# A nanobody against a Myrtoideae ADP-ribosyl cyclase/cyclic ADP-ribose hydrolase

The target sequence: MEHLEGKSLPHGGESSSSSRRDYEVFLNFRGPDTRLTITDSLYGAMIRAGICVFKDDEELRVGEEIGGELLRAISNSKIYIPIFSKDYASSKWCLRELAYMVECRKRGEKVILPIFYGVDASDLKLKTGLYGKALRKHKRQSGEETAKQWEEALREVARIKGWNLTDHG

The starting nanobody: QVQLVESGGGLVQAGGSLRLSCAASGIISNLPIMAWYRQDPGKQRALVARILIGVSPAYDDSVKGRFTISRDNAKNTVHLQMNSLKPEDTAVYYCNALDLGEAKYYWGQGTQVTVSS

Predicted complex (target, then binder):
């Protein structure tokens, strides 16, 4: 039994060598903040356009290990869409993926298209305190080096022009 | 908000060529996903070609090898070069773009392409 990242049931977990699906777009988001608002709407719109999208919803992972399928989906995708929300930084999974996305962009032809959903670039730069508590907790739990890598990934993406949205919900 | 304006449609004989253009105006932002659709009378719009920033274009099978989609990111313009036109290519062609911020598609008003035998 498989619980796939994102809302789509078991499509993204396929590992058949003759019919392996290569994703074009990777969505990175915190499900509780965005699933029923911007994330589902954007996913639906892209699916209707025939775009192969990987929707990584950490909340729906059960028994799944961090493995090659996830890393392969990130490295194969050409477009990365991180959707930043009020509690995004509380998710180590989101931050881990973000750091890998930034690393892949440095190595190749990747495009990061950030969406700031109810937050803005100053929050990612840690100037407002919004993400501060979560990152201090991660520093204690995962170590100073890892926390610094995640903070730098946030700052790197904060410098990329993106879309600013108000979170009314 | 984005307004899309198509141009380049018209009447052409079978075997001929047309170049459709679509310019985005209004609030100018990077439109990473743009496409051309066609609509036949009484049918829903169907994808003809799409182009994502950084990704190879995708085409409907009926136009592969004859149509080429391209984009000019500096001008937020997408083009559809239509070669070896056939009477069955006759349709209204629509430019389409996805605004990531609103998770919403924008459509142009359409441009008529008519291919006579």
């Amino acid at each position: 039994m498989e619980h796939l990242e994102g809302k789509s049931l078991p499509h993204g977990g396929e590992s058949s060598s003759s019919s392996r699906r290569d994703y074009e777009v990777f969505l990175n988001f915190r499900g509780p903040d965005t699933r029923l608002t911007i994330t589902d709407s954007l996913y639906g719109a892209m699916i209707r356009a025939g775009i192969c999208v990987f929707k990584d919803d950490e909340e729906l992972r059960v028994g799944e290990e961090i493995g090659g399928e996830l890393l392969r989906a990130i490295s194969n995708s050409k477009i990365y869409i991180p959707i930043f929300s009020k509690d995004y930084a509380s998710s180590k999974w989101c931050l881990r993926e973000l750091a890998y996305m930034v690393e892949c962009r440095k190595r190749g032809e990747k495009v990061i298209l950030p969406i700031f959903y109810g937050v803005d670039a100053s929050d990612l730069k840690l100037k407002t305190g919004l993400y501060g508590k979560a990152l201090r907790k991660h520093k204690r739990q995962s170590g100073e080096e890892t926390a610094k890598q995640w903070e730098e990934a946030l700052r790197e993406v904060a410098r990329i022009k993106g879309w600013n949205l108000t979170d009314h919900g | 908000q984005v307004q899309l304006v198509e141009s380049g449609g018209g009447l052409v004989q079978a075997g001929g060529s047309l170049r459709l253009s679509c310019a985005a105006s209004g609030i100018i932002s990077n439109l990473p996903i743009m496409a051309w659709y066609r609509q036949d009378p009484g049918k829903q719009r169907a994808l003809v070609a799409r182009i994502l920033i950084g990704v190879s274009p995708a085409y409907d099978d009926s136009v592969k090898g004859r149509f080429t989609i391209s984009r000019d990111n500096a001008k937020n313009t997408v083009h559809l070069q239509m070669n070896s036109l056939k009477p069955e290519d006759t349709a209204v062609y629509y430019c389409n773009a996805l605004d990531l911020g609103e998770a919403k598609y924008y459509w142009g008003q359409g441009t008529q392409v008519t291919v006579s035998s």

The site on this ADP-ribosyl cyclase/cyclic ADP-ribose hydrolase combined a helical face, running from Ile38 to Ala49, with strands bearing Ile79, Leu113 and Trp163, and loops bearing Glu24 and Ile51. All structures and binding outcomes here were computed, not measured.

Numbering is sequential along each chain, with no antibody scheme. Every swap was in the binder, and each variant was built on and compared with the reference, the best design up to that point.

## The three binding loops

We began with Asn30Lys in CDR1, Leu52Ile in CDR2 and Gly101Arg in CDR3. Leu52 had rested on target Ile51 and Ile79, while the other two only grazed the region of target Trp163. Predicted binding was greatly reduced. Arg101 settled against target Trp163 and Leu165, but the binder shifted and Ile52 kept only Ile79. No single swap could be blamed.

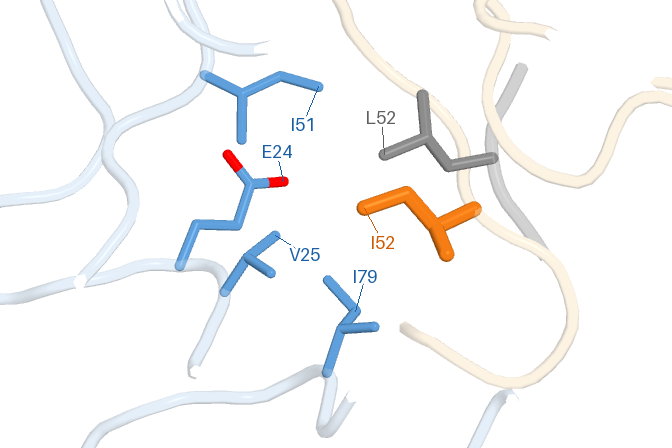
Leu52Ile near target Glu24, Val25, Ile51 and Ile79, with the old side chain gray, the new one orange and target residues blue. Only one of the repeated predictions is pictured each time, with dashes for its possible hydrogen bonds; the text counts only contacts that most of the models share.

Next came Arg50Val in CDR2 with Leu100Phe in CDR3. Arg50 had formed a salt bridge to target Glu24 and a hydrogen bond to the Gly50 backbone; Leu100 had nestled among target Leu42, Ile81, Leu113 and Trp163. The result was a predicted loss. The binder docked differently, with Val50 on target Trp163 and Phe100 reaching Ile51 and Ile79. Removing the charged anchor may have freed it to move.

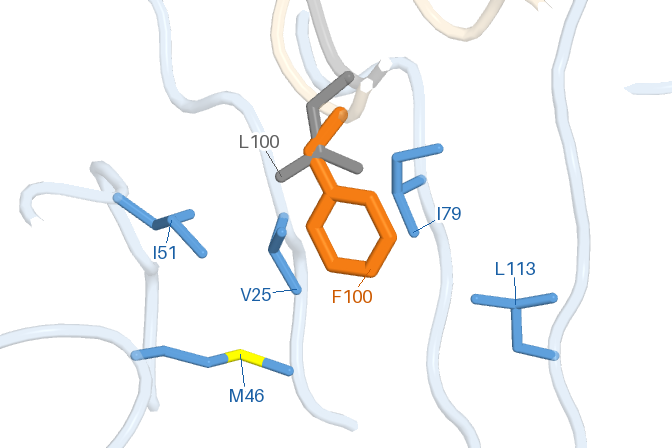
Leu100Phe with target Val25, Met46, Ile51, Ile79 and Leu113, the old binder laid onto the new pose.

The third variant combined Asn30Lys, Leu52Val and, in CDR3, Tyr105His. Asn30 had brushed target Trp163, Leu52 had covered Ile51 and Ile79, and Tyr105 had leaned on Ala45 and bonded to its backbone. Predicted binding improved, making this the reference. In a shifted pose, His105 spanned target Ala45, Arg48 and Ala49 and hydrogen-bonded to Arg48, while Val52 held Ile79. Broader coverage of the helix may have helped.

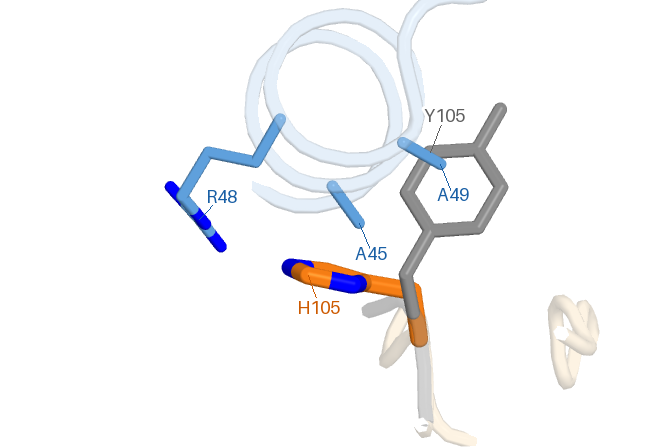
Tyr105His with target Ala45, Arg48 and Ala49, the old binder laid onto the new pose.

## CDR3 against the helix

Ala103Met lengthened a small CDR3 side chain that sat on target Ser41 and Leu42. On its own, it reduced predicted binding. Methionine reached target Ile38 as well, but the binder moved and His105 stopped resting against Arg48. A long, flexible chain perhaps fitted poorly so close to the helix.

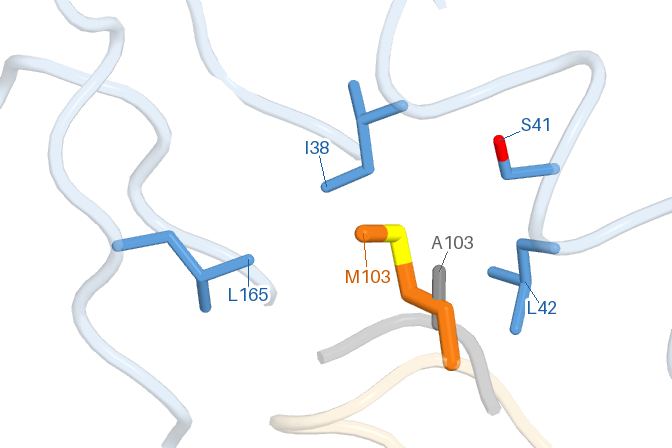
Ala103Met beside target Ile38, Ser41, Leu42 and Leu165.

Ala103Trp put a double ring at that same spot over target Ser41 and Leu42. This brought a large predicted loss, and the binder could not be placed reliably. The rigid indole was probably too bulky for the space.

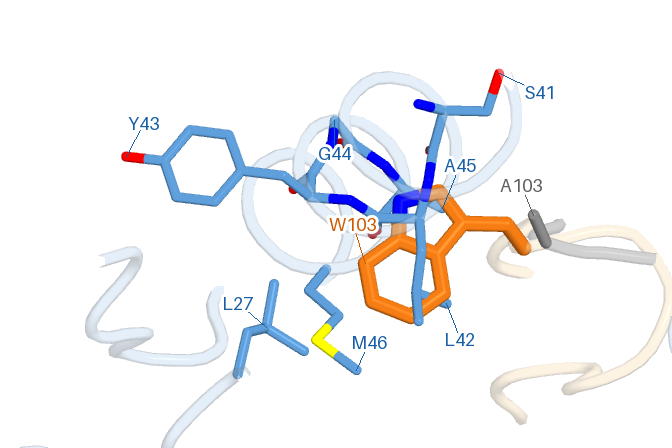
Ala103Trp near target Leu27 and Ser41 through Met46, the variant laid onto the earlier design's pose.

## CDR2 and the middle of the interface

Ile53Gly and Pro57Ile changed two CDR2 residues: Ile53 had only skimmed target Val111, and Pro57 had no lasting partner. The pair gave a predicted gain and was carried forward. Neither new residue made much contact, but the pose shifted, so that binder Arg50 bonded to the target Ala49 backbone and Lys30 lay against Trp163. Adding glycine and removing proline may have let the loop settle differently.

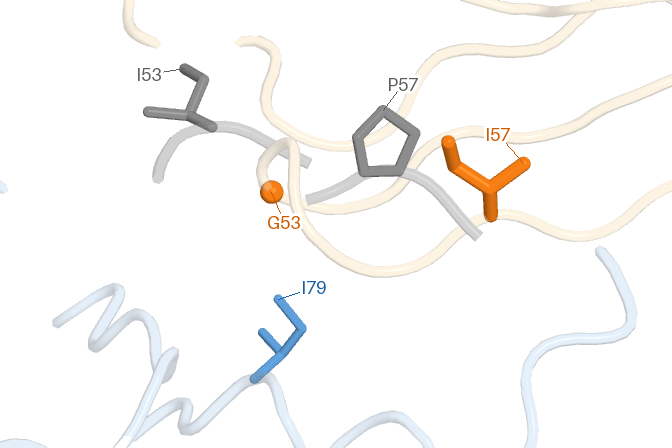
Ile53Gly and Pro57Ile, shown with target Ile79.

Leu98Trp enlarged a CDR3 residue lying on target Ala45 and Met46. Predicted binding was reduced. Tryptophan kept the same partners, while binder Arg50 and His105 lost hydrogen bonds to the backbone of the target helix. The ring may have acted as a wedge.

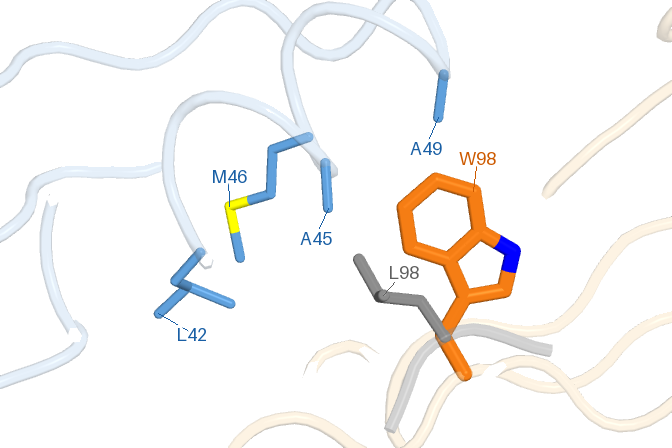
Leu98Trp beside target Leu42, Ala45, Met46 and Ala49.

Then came Arg50Asp with Val52Ile. Arg50 had tied together target Glu24 and the backbones of Ala49 and Gly50, and Val52 had touched Ile79. The predicted loss was large, with no dependable docking. Charge reversal was the likely cause, since aspartate would offer a negative charge to a glutamate and could not donate hydrogen bonds to backbone carbonyls.

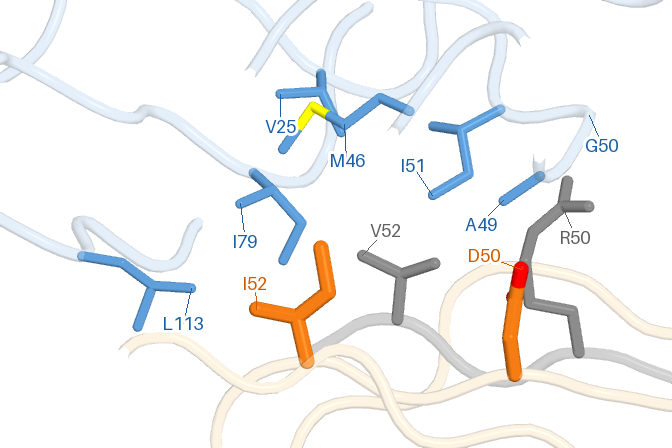
Arg50Asp and Val52Ile with target Val25, Met46, Ala49, Gly50, Ile51, Ile79 and Leu113.

In CDR1, Pro32Ile replaced a ring that fitted against target Leu113 and Trp163. This single swap reduced predicted binding. Isoleucine left both partners and only grazed target Met46 and Ile81. Proline's compact shape and constrained backbone apparently supplied something that hydrophobicity alone did not.

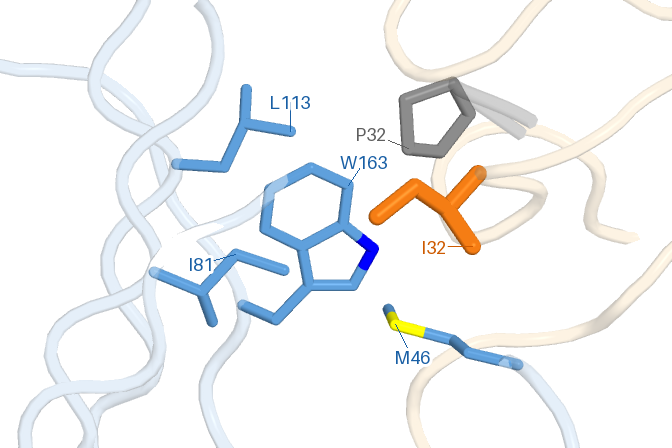
Pro32Ile among target Met46, Ile81, Leu113 and Trp163.

Val52Ile was then tried alone, adding one carbon to the residue on target Ile79. Predicted binding improved, and this became the reference. Ile52 reached target Ile51 as well as Ile79, and binder Val55 and Ser56 picked up contacts nearby. It seemed to fill a small hydrophobic gap. The same residue had appeared in two losing combinations, so a group's outcome need not describe each member.

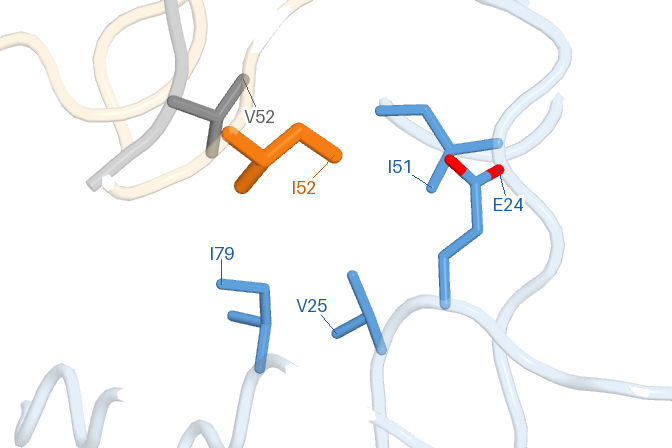
Val52Ile beside target Glu24, Val25, Ile51 and Ile79.

## The helix face and the strands

Three CDR3 swaps followed: Gly101Arg, Ala103Ile and His105Phe. Gly101 had hovered near target Trp163 and Leu165, Ala103 had rested on Ser41, and His105 by now scarcely reached Ala49. Together they produced a predicted gain, and all three were kept. Ile103 covered target Ile38, Ser41 and Leu42, Phe105 lay over Ala45 and Ala49, and Arg101 remained peripheral. Binder Lys30 also gained a backbone hydrogen bond to target Trp163. Compact, branched isoleucine may have fitted where methionine and tryptophan had not, though its share was not isolated.

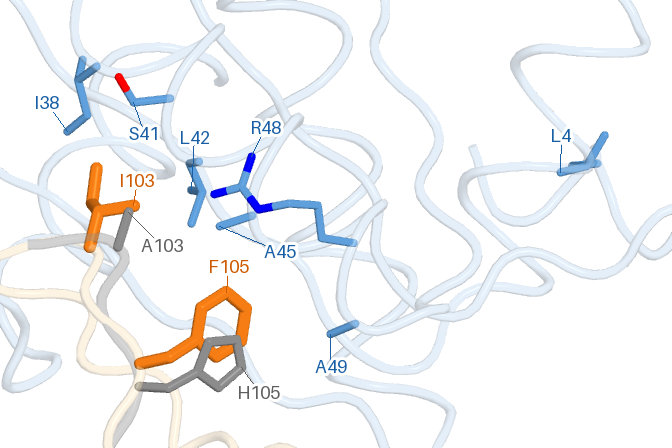
Ala103Ile and His105Phe with target Leu4, Ile38, Ser41, Leu42, Ala45, Arg48 and Ala49.

Ser29Gly, Ser56Tyr and Leu98Arg altered one residue in each loop. Ser29 had brushed target Trp163, Ser56 had sat on Ile79, and Leu98 on Ala45. Predicted binding fell sharply, and no trustworthy arrangement emerged. Tyrosine may have crowded the strand, or arginine may have brought charge onto a nonpolar patch; the causes could not be separated.

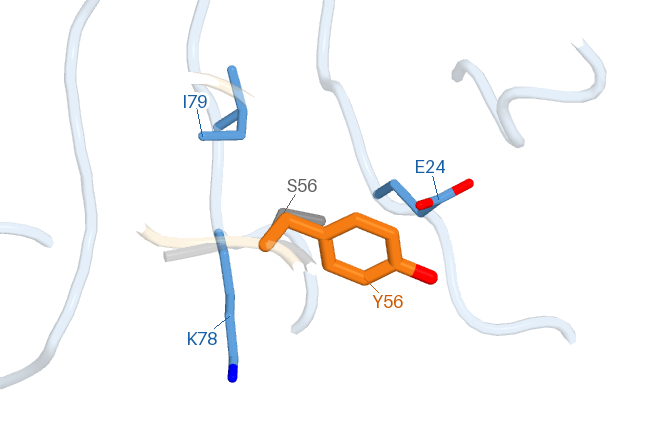
Ser56Tyr near target Glu24, Lys78 and Ile79, the variant laid onto the earlier design's pose.

Pro32Lys with Ile52Leu changed the residues covering target Leu113 and Trp163, and Ile51 and Ile79, respectively. A large predicted loss followed. Lys32 found no stable partner, and Leu52 retained only Ile79. Lysine was probably a poor match for proline's hydrophobic seat, and leucine's different branching may have added to the cost.

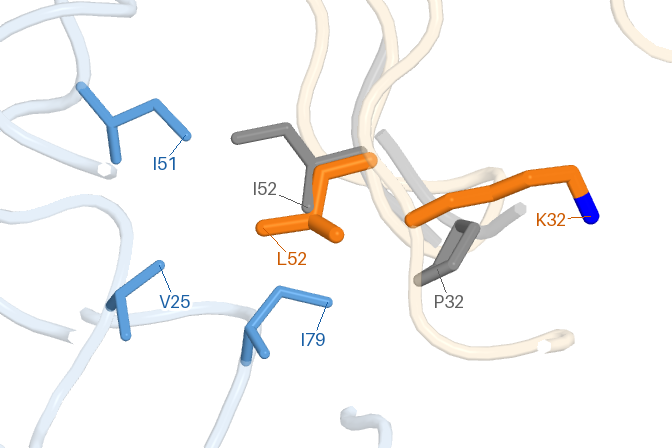
Ile52Leu and Pro32Lys with target Val25, Ile51 and Ile79, the old binder laid onto the new pose.

The next variant carried Val55Ser in CDR2, plus Ile103Val and Phe105Trp. Val55 had pressed against target Glu109 and Val111, Ile103 against Ile38, Ser41 and Leu42, and Phe105 against Ala45 and Ala49. Predicted binding was strongly reduced. Ser55 just skimmed Val111, and Val103 fell short of Ile38. Trp105 added a hydrogen bond to the Ala45 backbone, but that apparently could not offset thinner nonpolar contact elsewhere.

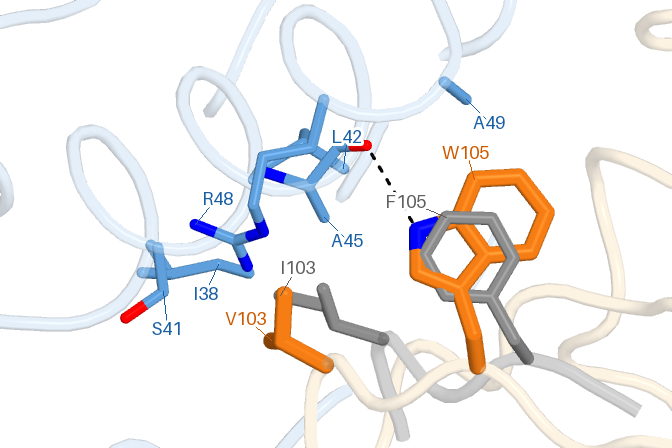
Ile103Val and Phe105Trp along target Ile38, Ser41, Leu42, Ala45, Arg48 and Ala49.

## Around target Glu24 and Trp163

Pro32Val, Arg50Lys and Leu100Met each stayed within a chemical family. Pro32 had touched target Leu113 and Trp163; Arg50 had engaged Glu24, Ala49 and Ile51; Leu100 had leaned on Trp163. The outcome was a large predicted loss. Val32 kept its partners, Met100 gained some, and Lys50 preserved the salt bridge, although it left Ile51 and moved its hydrogen bond to Gly50. These contacts did not readily explain so large a drop.

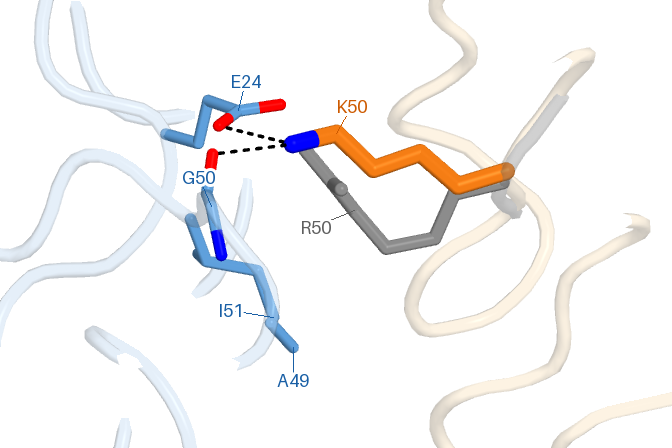
Arg50Lys beside target Glu24, Ala49, Gly50 and Ile51.

Pro32Lys was also paired with Arg50Tyr, replacing the ring on target Leu113 and Trp163 and the salt-bridge partner of Glu24. Predicted binding dropped steeply, leaving no credible bound position. Both swaps plausibly hurt, with one adding charge at a nonpolar patch and the other removing it beside an acid.

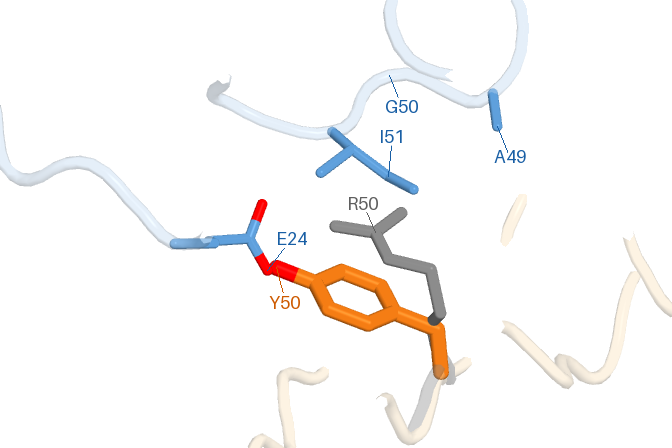
Arg50Tyr near target Glu24, Ala49, Gly50 and Ile51, the variant laid onto the earlier design's pose.

Another variant joined Lys30Leu, Val55Ser and, in CDR2, Ala58Arg. The backbone of Lys30 had bonded to target Trp163, Val55 had covered Glu109 and Val111, and Ala58 had brushed Glu24. This gave a large predicted loss. Arg58 bonded to the target Gly50 backbone, but Leu30 and Ser55 made only glancing contacts. Ser55 had now appeared in two losing variants, suggesting without proving that valine's bulk mattered.

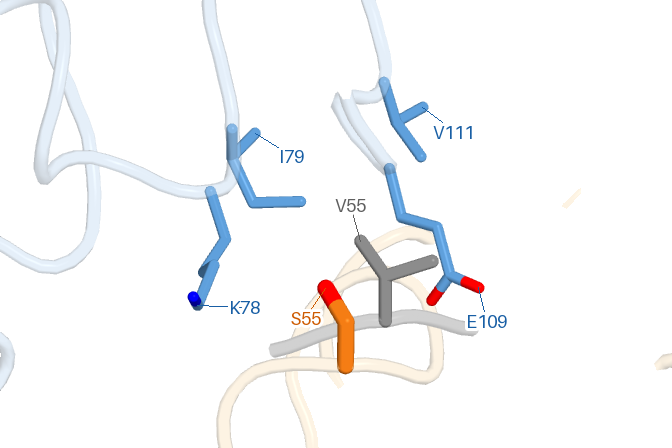
Val55Ser beside target Lys78, Ile79, Glu109 and Val111.

## What this target wants

The best design overall was the variant that introduced Gly101Arg, Ala103Ile and His105Phe, on top of Asn30Lys, Ile52, Ile53Gly and Pro57Ile. Its interface was modelled with confidence, and its predicted binding was greatly improved over the start.

Its sequence: QVQLVESGGGLVQAGGSLRLSCAASGIISKLPIMAWYRQDPGKQRALVARIIGGVSIAYDDSVKGRFTISRDNAKNTVHLQMNSLKPEDTAVYYCNALDLREIKFYWGQGTQVTVSS

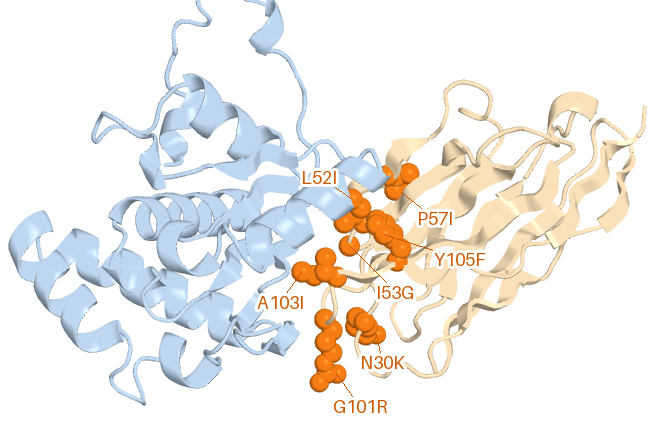
The whole final complex, with the target pale blue, the binder pale orange and side chains that differ from the start as orange spheres.

The predictions favored a largely nonpolar interface with one charged anchor, binder Arg50, facing target Glu24 and the Ala49 backbone. Every variant that replaced it lost ground, though each carried other swaps too. Beside it, the predictions favored isoleucine at binder position 52 for target Ile51 and Ile79, with Val55 and a small Ser56 along that edge.

On the strands, the favored arrangement had binder Pro32 over target Leu113 and Trp163, supported by Leu100 and the backbone of Lys30. On the helix, it had medium-sized aliphatic residues, Leu98 and Ile103, with an aromatic Phe105 over target Ala45 and Ala49.

The clearest things to avoid, by these predictions, were tryptophan at binder position 98 or 103, methionine at 103 and isoleucine at 32, each tested alone. Combined swaps also argued against lysine at 32, serine at 55 and anything but arginine at 50.